# A helical minibinder against a Chitinophaga NlpE domain protein

The site on this NlpE N-terminal domain-containing protein from Chitinophaga posed a mixed chemical problem. Nonpolar side chains lay beside exposed backbone and charges of both signs, so a binder had to cover greasy surface without leaving polar groups stranded.

The target sequence: MHMKPFSLLLIAGAALAVSCQQSGTTTDHTSDSTLTQGDTATTASTSPLATGLQCFTQVVGKDTAFLHLEAANDSISGQLEYHRYEKDSNKGDIKGSLQGNIITVQYHFMSEGMMSTRQEVFKLDGERLYAGLPASFDEQGAPVFEKDPANIKFDTTPFVKVPCP

The starting minibinder, 68 residues long: SVEELKELIEELREEMKELAKMYGEVLKYIAENGAGDEEEVEIRSIYDSIMSVRPAVKEVKKALAAAQ

All structures and outcomes here were computed, with each effect on binding inferred from a model of the complex rather than measured.

In the starting model, binder Y23 on helix 1 and Y47, I50 and M51 on helix 2 gathered around target F137. Binder R54 reached the target backbone at T117 and Q140, while E40 and R44, earlier in helix 2, faced the target loop around D155. Each variant carried one or more swaps in the incumbent, the best binder design up to that point.

## The contact face of helix 2

The first variant, E15Y/R54Y, ranked level with the starting design and was not kept. Binder position 15 had no lasting contact with either side chain. At 54, tyrosine still lay against target Q140 and G141 but gave up arginine's backbone hydrogen bonds and its contact with target A142. As the binder shifted, its Y47 lost a hydrogen bond to target R118, while its I43 met target L133. Gains and losses may have roughly cancelled.

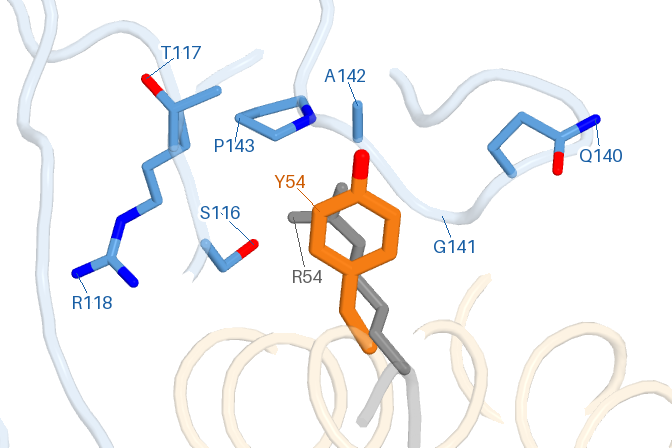
R54Y near target T117, Q140, G141 and A142, with the old side chain in gray, the new one in orange and target residues in blue. The close-ups each come from a single predicted structure, whose polar contacts are dashed; the discussion ignores those that don't recur across predictions.

I50M/K58I scored below the incumbent. Binder I50 had rested on target F137 and G141, whereas methionine kept only F137. Binder K58 had grazed target M115 and S116, and isoleucine found no regular partner there. Either loss could have mattered, and the pairing left the cause unresolved.

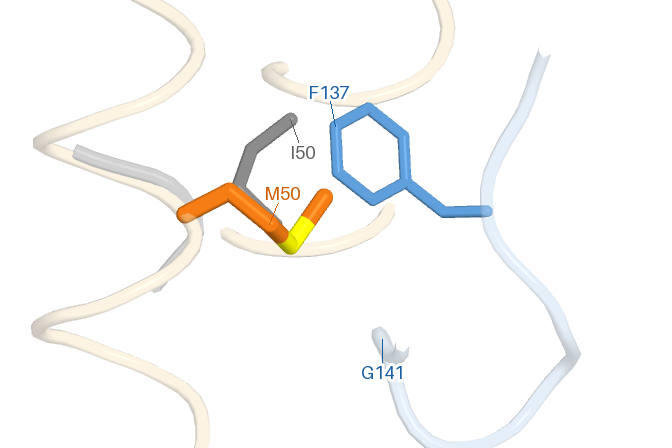
I50M beside target F137 and G141, with the old binder superimposed on the new pose.

With E15S/R44Q, the predicted effect was neutral. Binder position 15 again stayed out of the interface. Binder R44 had leaned on target V60 and formed a salt bridge with D155, while glutamine merely brushed target R84. That salt bridge may have been worth little, as is common when water competes for both charges.

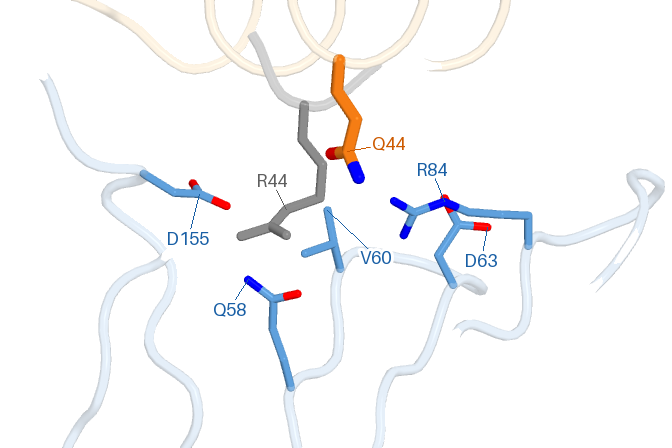
R44Q with target V60, R84 and D155.

E40D was expected to be a weaker binder than the incumbent. The glutamate had rested against target T156, hydrogen bonding to its backbone and side chain and to T157. Aspartate, one methylene shorter, kept only the bond to the T156 side chain and still sat near the negative charge of target D155. It apparently paid the same electrostatic price for less in return.

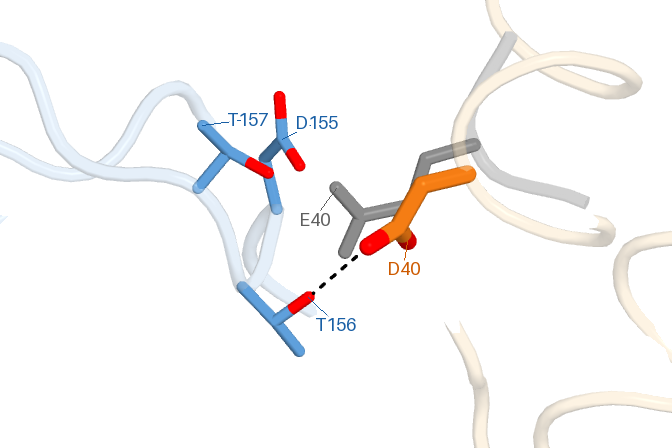
E40D beside target D155, T156 and T157.

The modelled interface deteriorated with D48Y. Tyrosine lay against target R84 as aspartate had, but the pose moved and neighbouring binder Y47 lost both its hydrogen bond and its packing with target R118. The bulky ring may have displaced the helix, and it also removed a charge complementary to target R84. The starting design remained the incumbent.

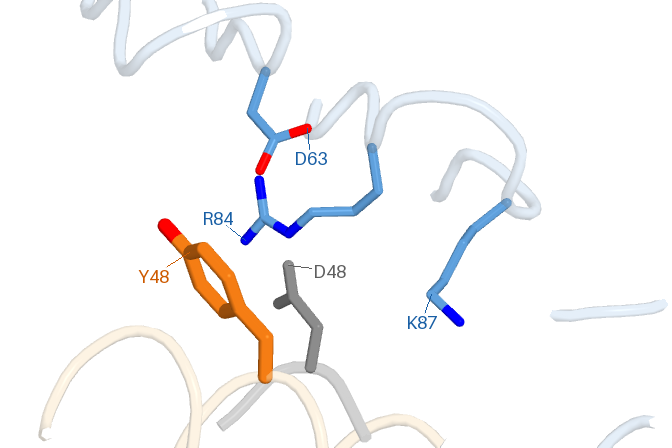
D48Y with target D63, R84 and K87.

## The polar rim and nearby surface

E59K ranked better and became the incumbent. Binder E59 had made only glancing contact with target M114, whereas lysine formed a salt bridge with target E112. In the adjusted pose, binder K58 also gained a hydrogen bond to the backbone of target M115. Offering a positive charge to this acidic spot was the likely source of the benefit.

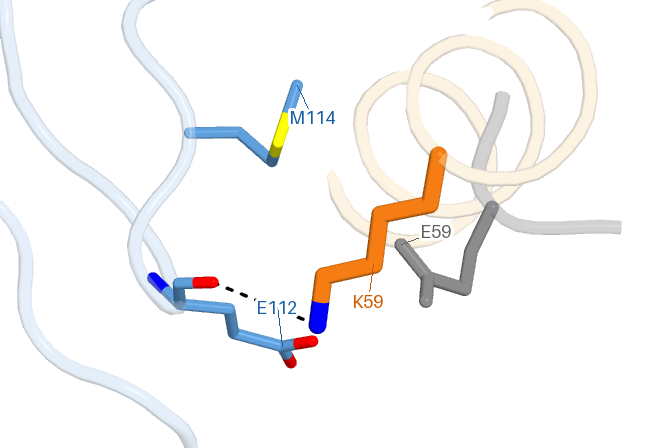
E59K beside target E112 and M114.

N33Y, made on this new background, left the ranking essentially unchanged and was set aside. Neither asparagine nor tyrosine at this helix 1 position engaged the target consistently, so the added ring had nothing evident to contribute.

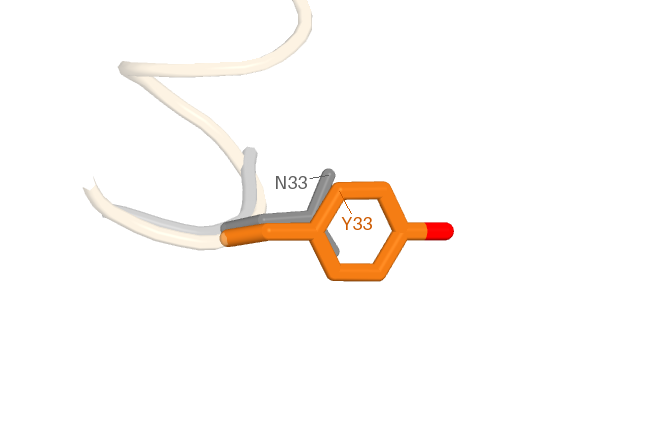
N33Y with the old binder overlaid on the new pose and no target residue near enough to draw.

The charge reversal E40K scored alongside the incumbent and was not adopted. Lysine retained a hydrogen bond to target T156 but lost glutamate's packing and backbone bond there. It also ended the like-charge encounter with target D155. Relief of that repulsion could have offset the lost contacts, a compensation that aspartate had not offered.

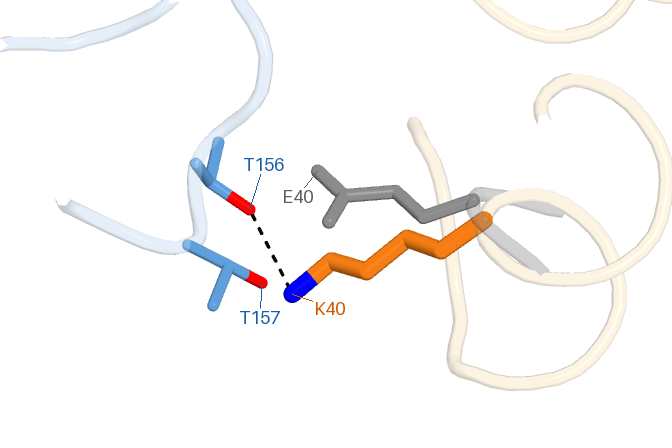
E40K near target T156 and T157, with the old binder placed on the new pose.

R54L ranked far worse. Binder R54 had donated hydrogen bonds to the backbone of target T117 and Q140 while lying across G141 and A142, and with leucine the binder could no longer be placed reliably. Since tyrosine had been tolerated in an earlier pair of swaps without those bonds, hydrogen bonding alone seemed an incomplete explanation. The position may have needed a large side chain with a polar tip, which arginine and tyrosine both supply.

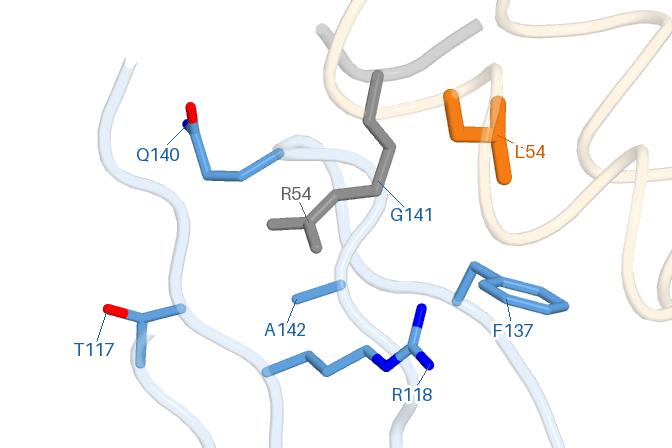
R54L among target T117, Q140, G141 and A142.

For E38L, the predicted effect was strongly negative. The variant yielded no trustworthy binding arrangement, although binder E38 had held no persistent contact with the target. The contacts did not explain this result.

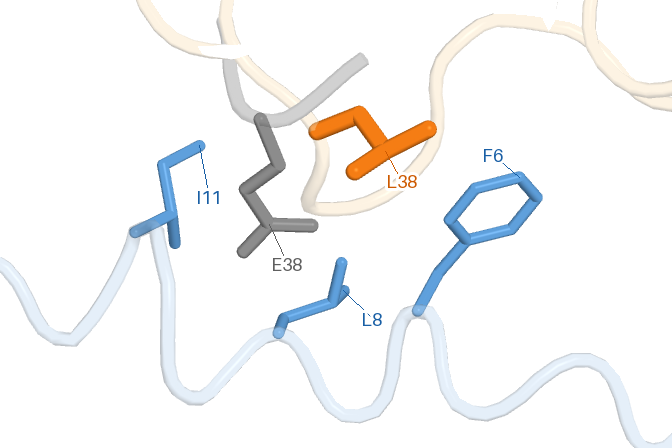
E38L near target F6, L8 and I11, with the variant superimposed on the earlier design's pose.

## In and around the aromatic cluster

R13M/Y47F improved the modelled interface, and both swaps joined E59K in the incumbent. Binder R13 had lacked a steady partner, and methionine only skimmed target E139. At 47, removing the hydroxyl cost the hydrogen bond to target R118, but the ring now nestled against R118 and P143 while retaining target P134 and F137. Phenylalanine plausibly suited this largely nonpolar patch, having no hydroxyl to strip of water, though neither swap was tested alone.

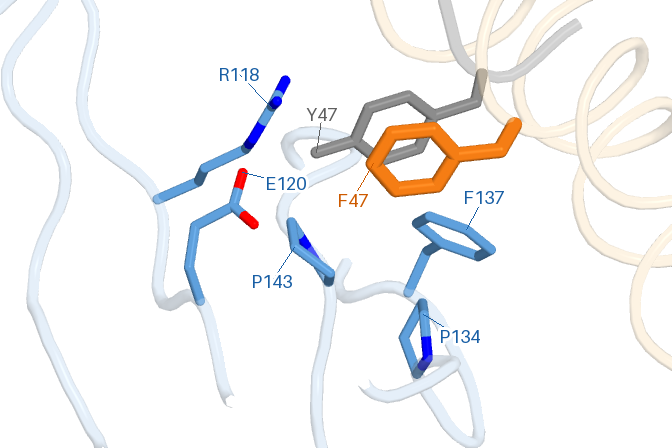
Y47F among target R118, P134, F137 and P143.

Y23I was expected to be a much weaker binder. Binder Y23 had set its ring against target P134 and F137 and hydrogen bonded to the P134 backbone. With isoleucine, no convincing pose emerged. A shorter, branched side chain offers neither the flat face nor the hydroxyl, and this swap could not distinguish which loss mattered more.

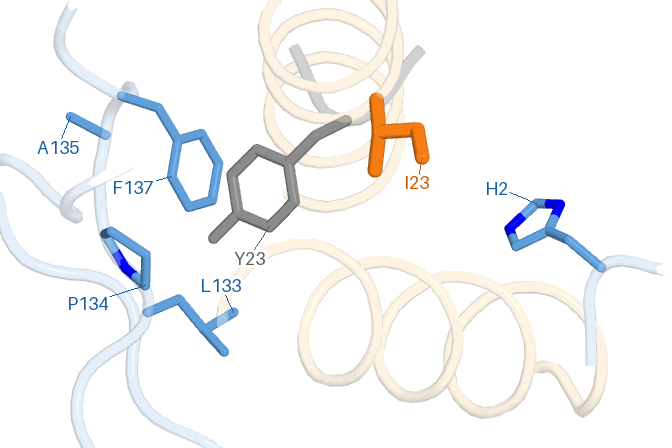
Y23I beside target L133, P134, A135 and F137, with the variant overlaid on the earlier design's pose.

P55S scored above the incumbent and was carried forward. Proline had sat against target M114, while serine made only slight contact with target E112. Elsewhere, binder L27 gained packing with target L133 and K153, binder M51 left target R118, and binder K58 lost its backbone bond to target M115. This exchange offered no obvious net gain. Proline lacks the amide hydrogen that a regular helix needs, so its removal may have let helix 2 settle more comfortably.

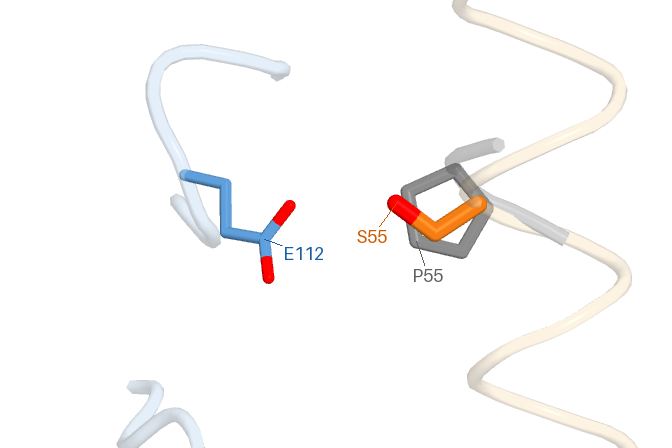
P55S near target E112, with the old binder aligned to the new pose.

I50L ranked neither better nor worse, so isoleucine stayed. Leucine preserved the contact with target F137 and added G141, but binder M16 lost G141 in turn, and binder V26 and L27 drew away from target F6 and K153, respectively. The isomer seemed to redistribute the packing without improving it.

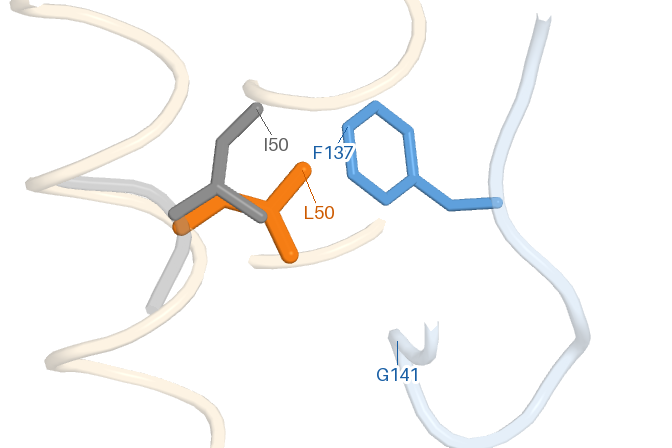
I50L beside target F137 and G141.

## The flank near the target's N terminus

E38Y had no appreciable predicted effect and was not retained. Tyrosine, like glutamate, formed no stable contact, while binder V26 slipped off target F6 and binder K58 lost a hydrogen bond to target S116. Tolerance of an uncharged ring, albeit on a later background, argued against blaming the E38L result simply on lost charge.

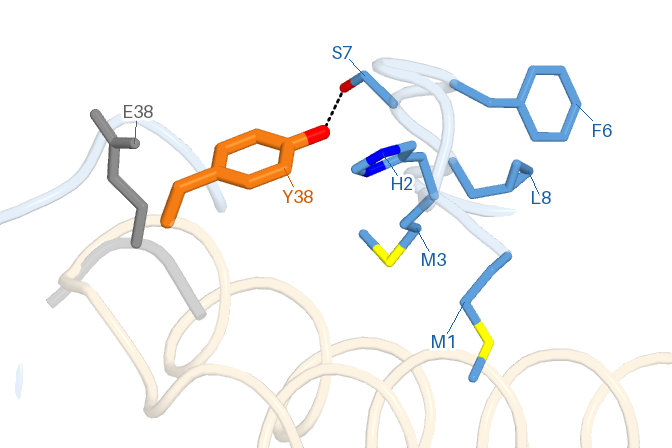
E38Y with target H2, M3, F6 and L8.

E39L scored about even with the incumbent, which stayed in place. Binder position 39 had no consistent partner before or after. The shifted pose gave binder K61 a hydrogen bond to target Q140 and separated binder V26 from target F6, apparently an even trade.

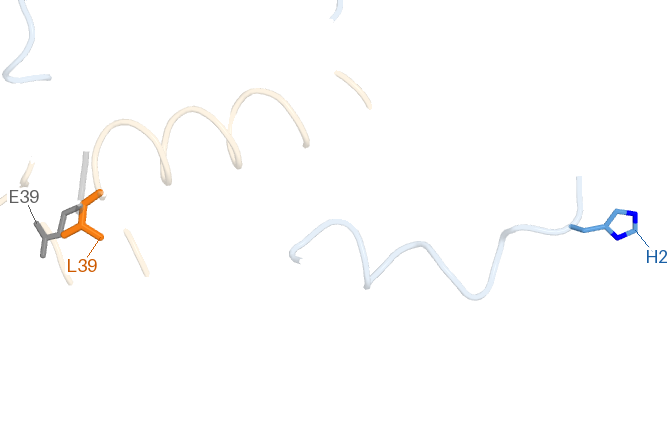
E39L near target H2.

With E18V, the modelled interface held steady, and the swap was left out. Neither side chain engaged the target durably. Binder M22 and E39 picked up contacts with target L9 and F6, respectively, while binder K58 lost its bond to target S116. The extra contact along this flank brought no net advantage.

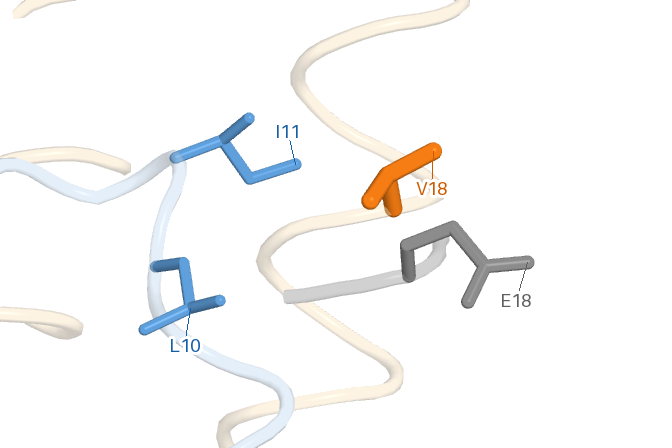
E18V near target L10 and I11.

## The assembled interface

The best design overall was R13M/Y47F/P55S/E59K, which ranked far better than the start and had a confidently predicted interface.

Its sequence: SVEELKELIEELMEEMKELAKMYGEVLKYIAENGAGDEEEVEIRSIFDSIMSVRSAVKKVKKALAAAQ

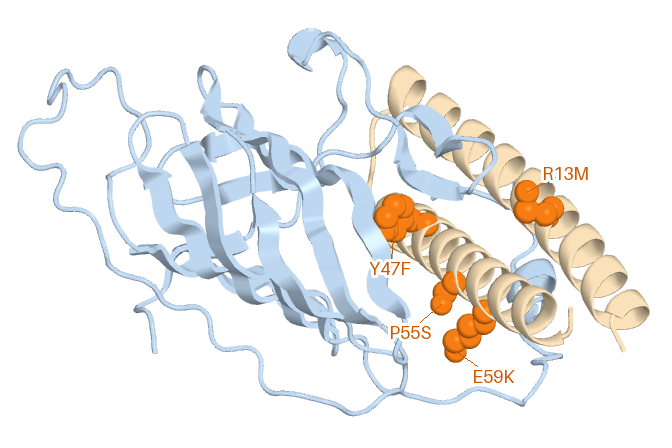
The whole final complex, with the target in pale blue, the binder in pale orange and side chains that differ from the start as orange spheres.

The predictions favored a nonpolar centre over target P134, F137 and P143. In the binder, this meant tyrosine at 23 to combine ring packing with a backbone hydrogen bond, isoleucine or leucine at 50, and phenylalanine at 47, whose benefit was seen only together with M13. Binder M51 completed the cluster but was never varied.

Around that centre, the models favored arginine at binder 54 to reach the target backbone, serine over proline at 55, and lysine at 59 opposite target E112. Binder 48 did better as aspartate, ultimately salt bridged to target R84, than as tyrosine, and binder 40 suited a long polar side chain, glutamate or lysine, facing target T156.

The swaps to avoid, by these predictions, were shorter aliphatic residues at binder 23 or 54, aspartate at 40, a bulky ring at 48, the I50M/K58I pair and, for unexplained reasons, leucine at 38. Adding hydrophobic surface at binder 18, 33 or 39, where the side chain had no steady target partner, offered no predicted gain.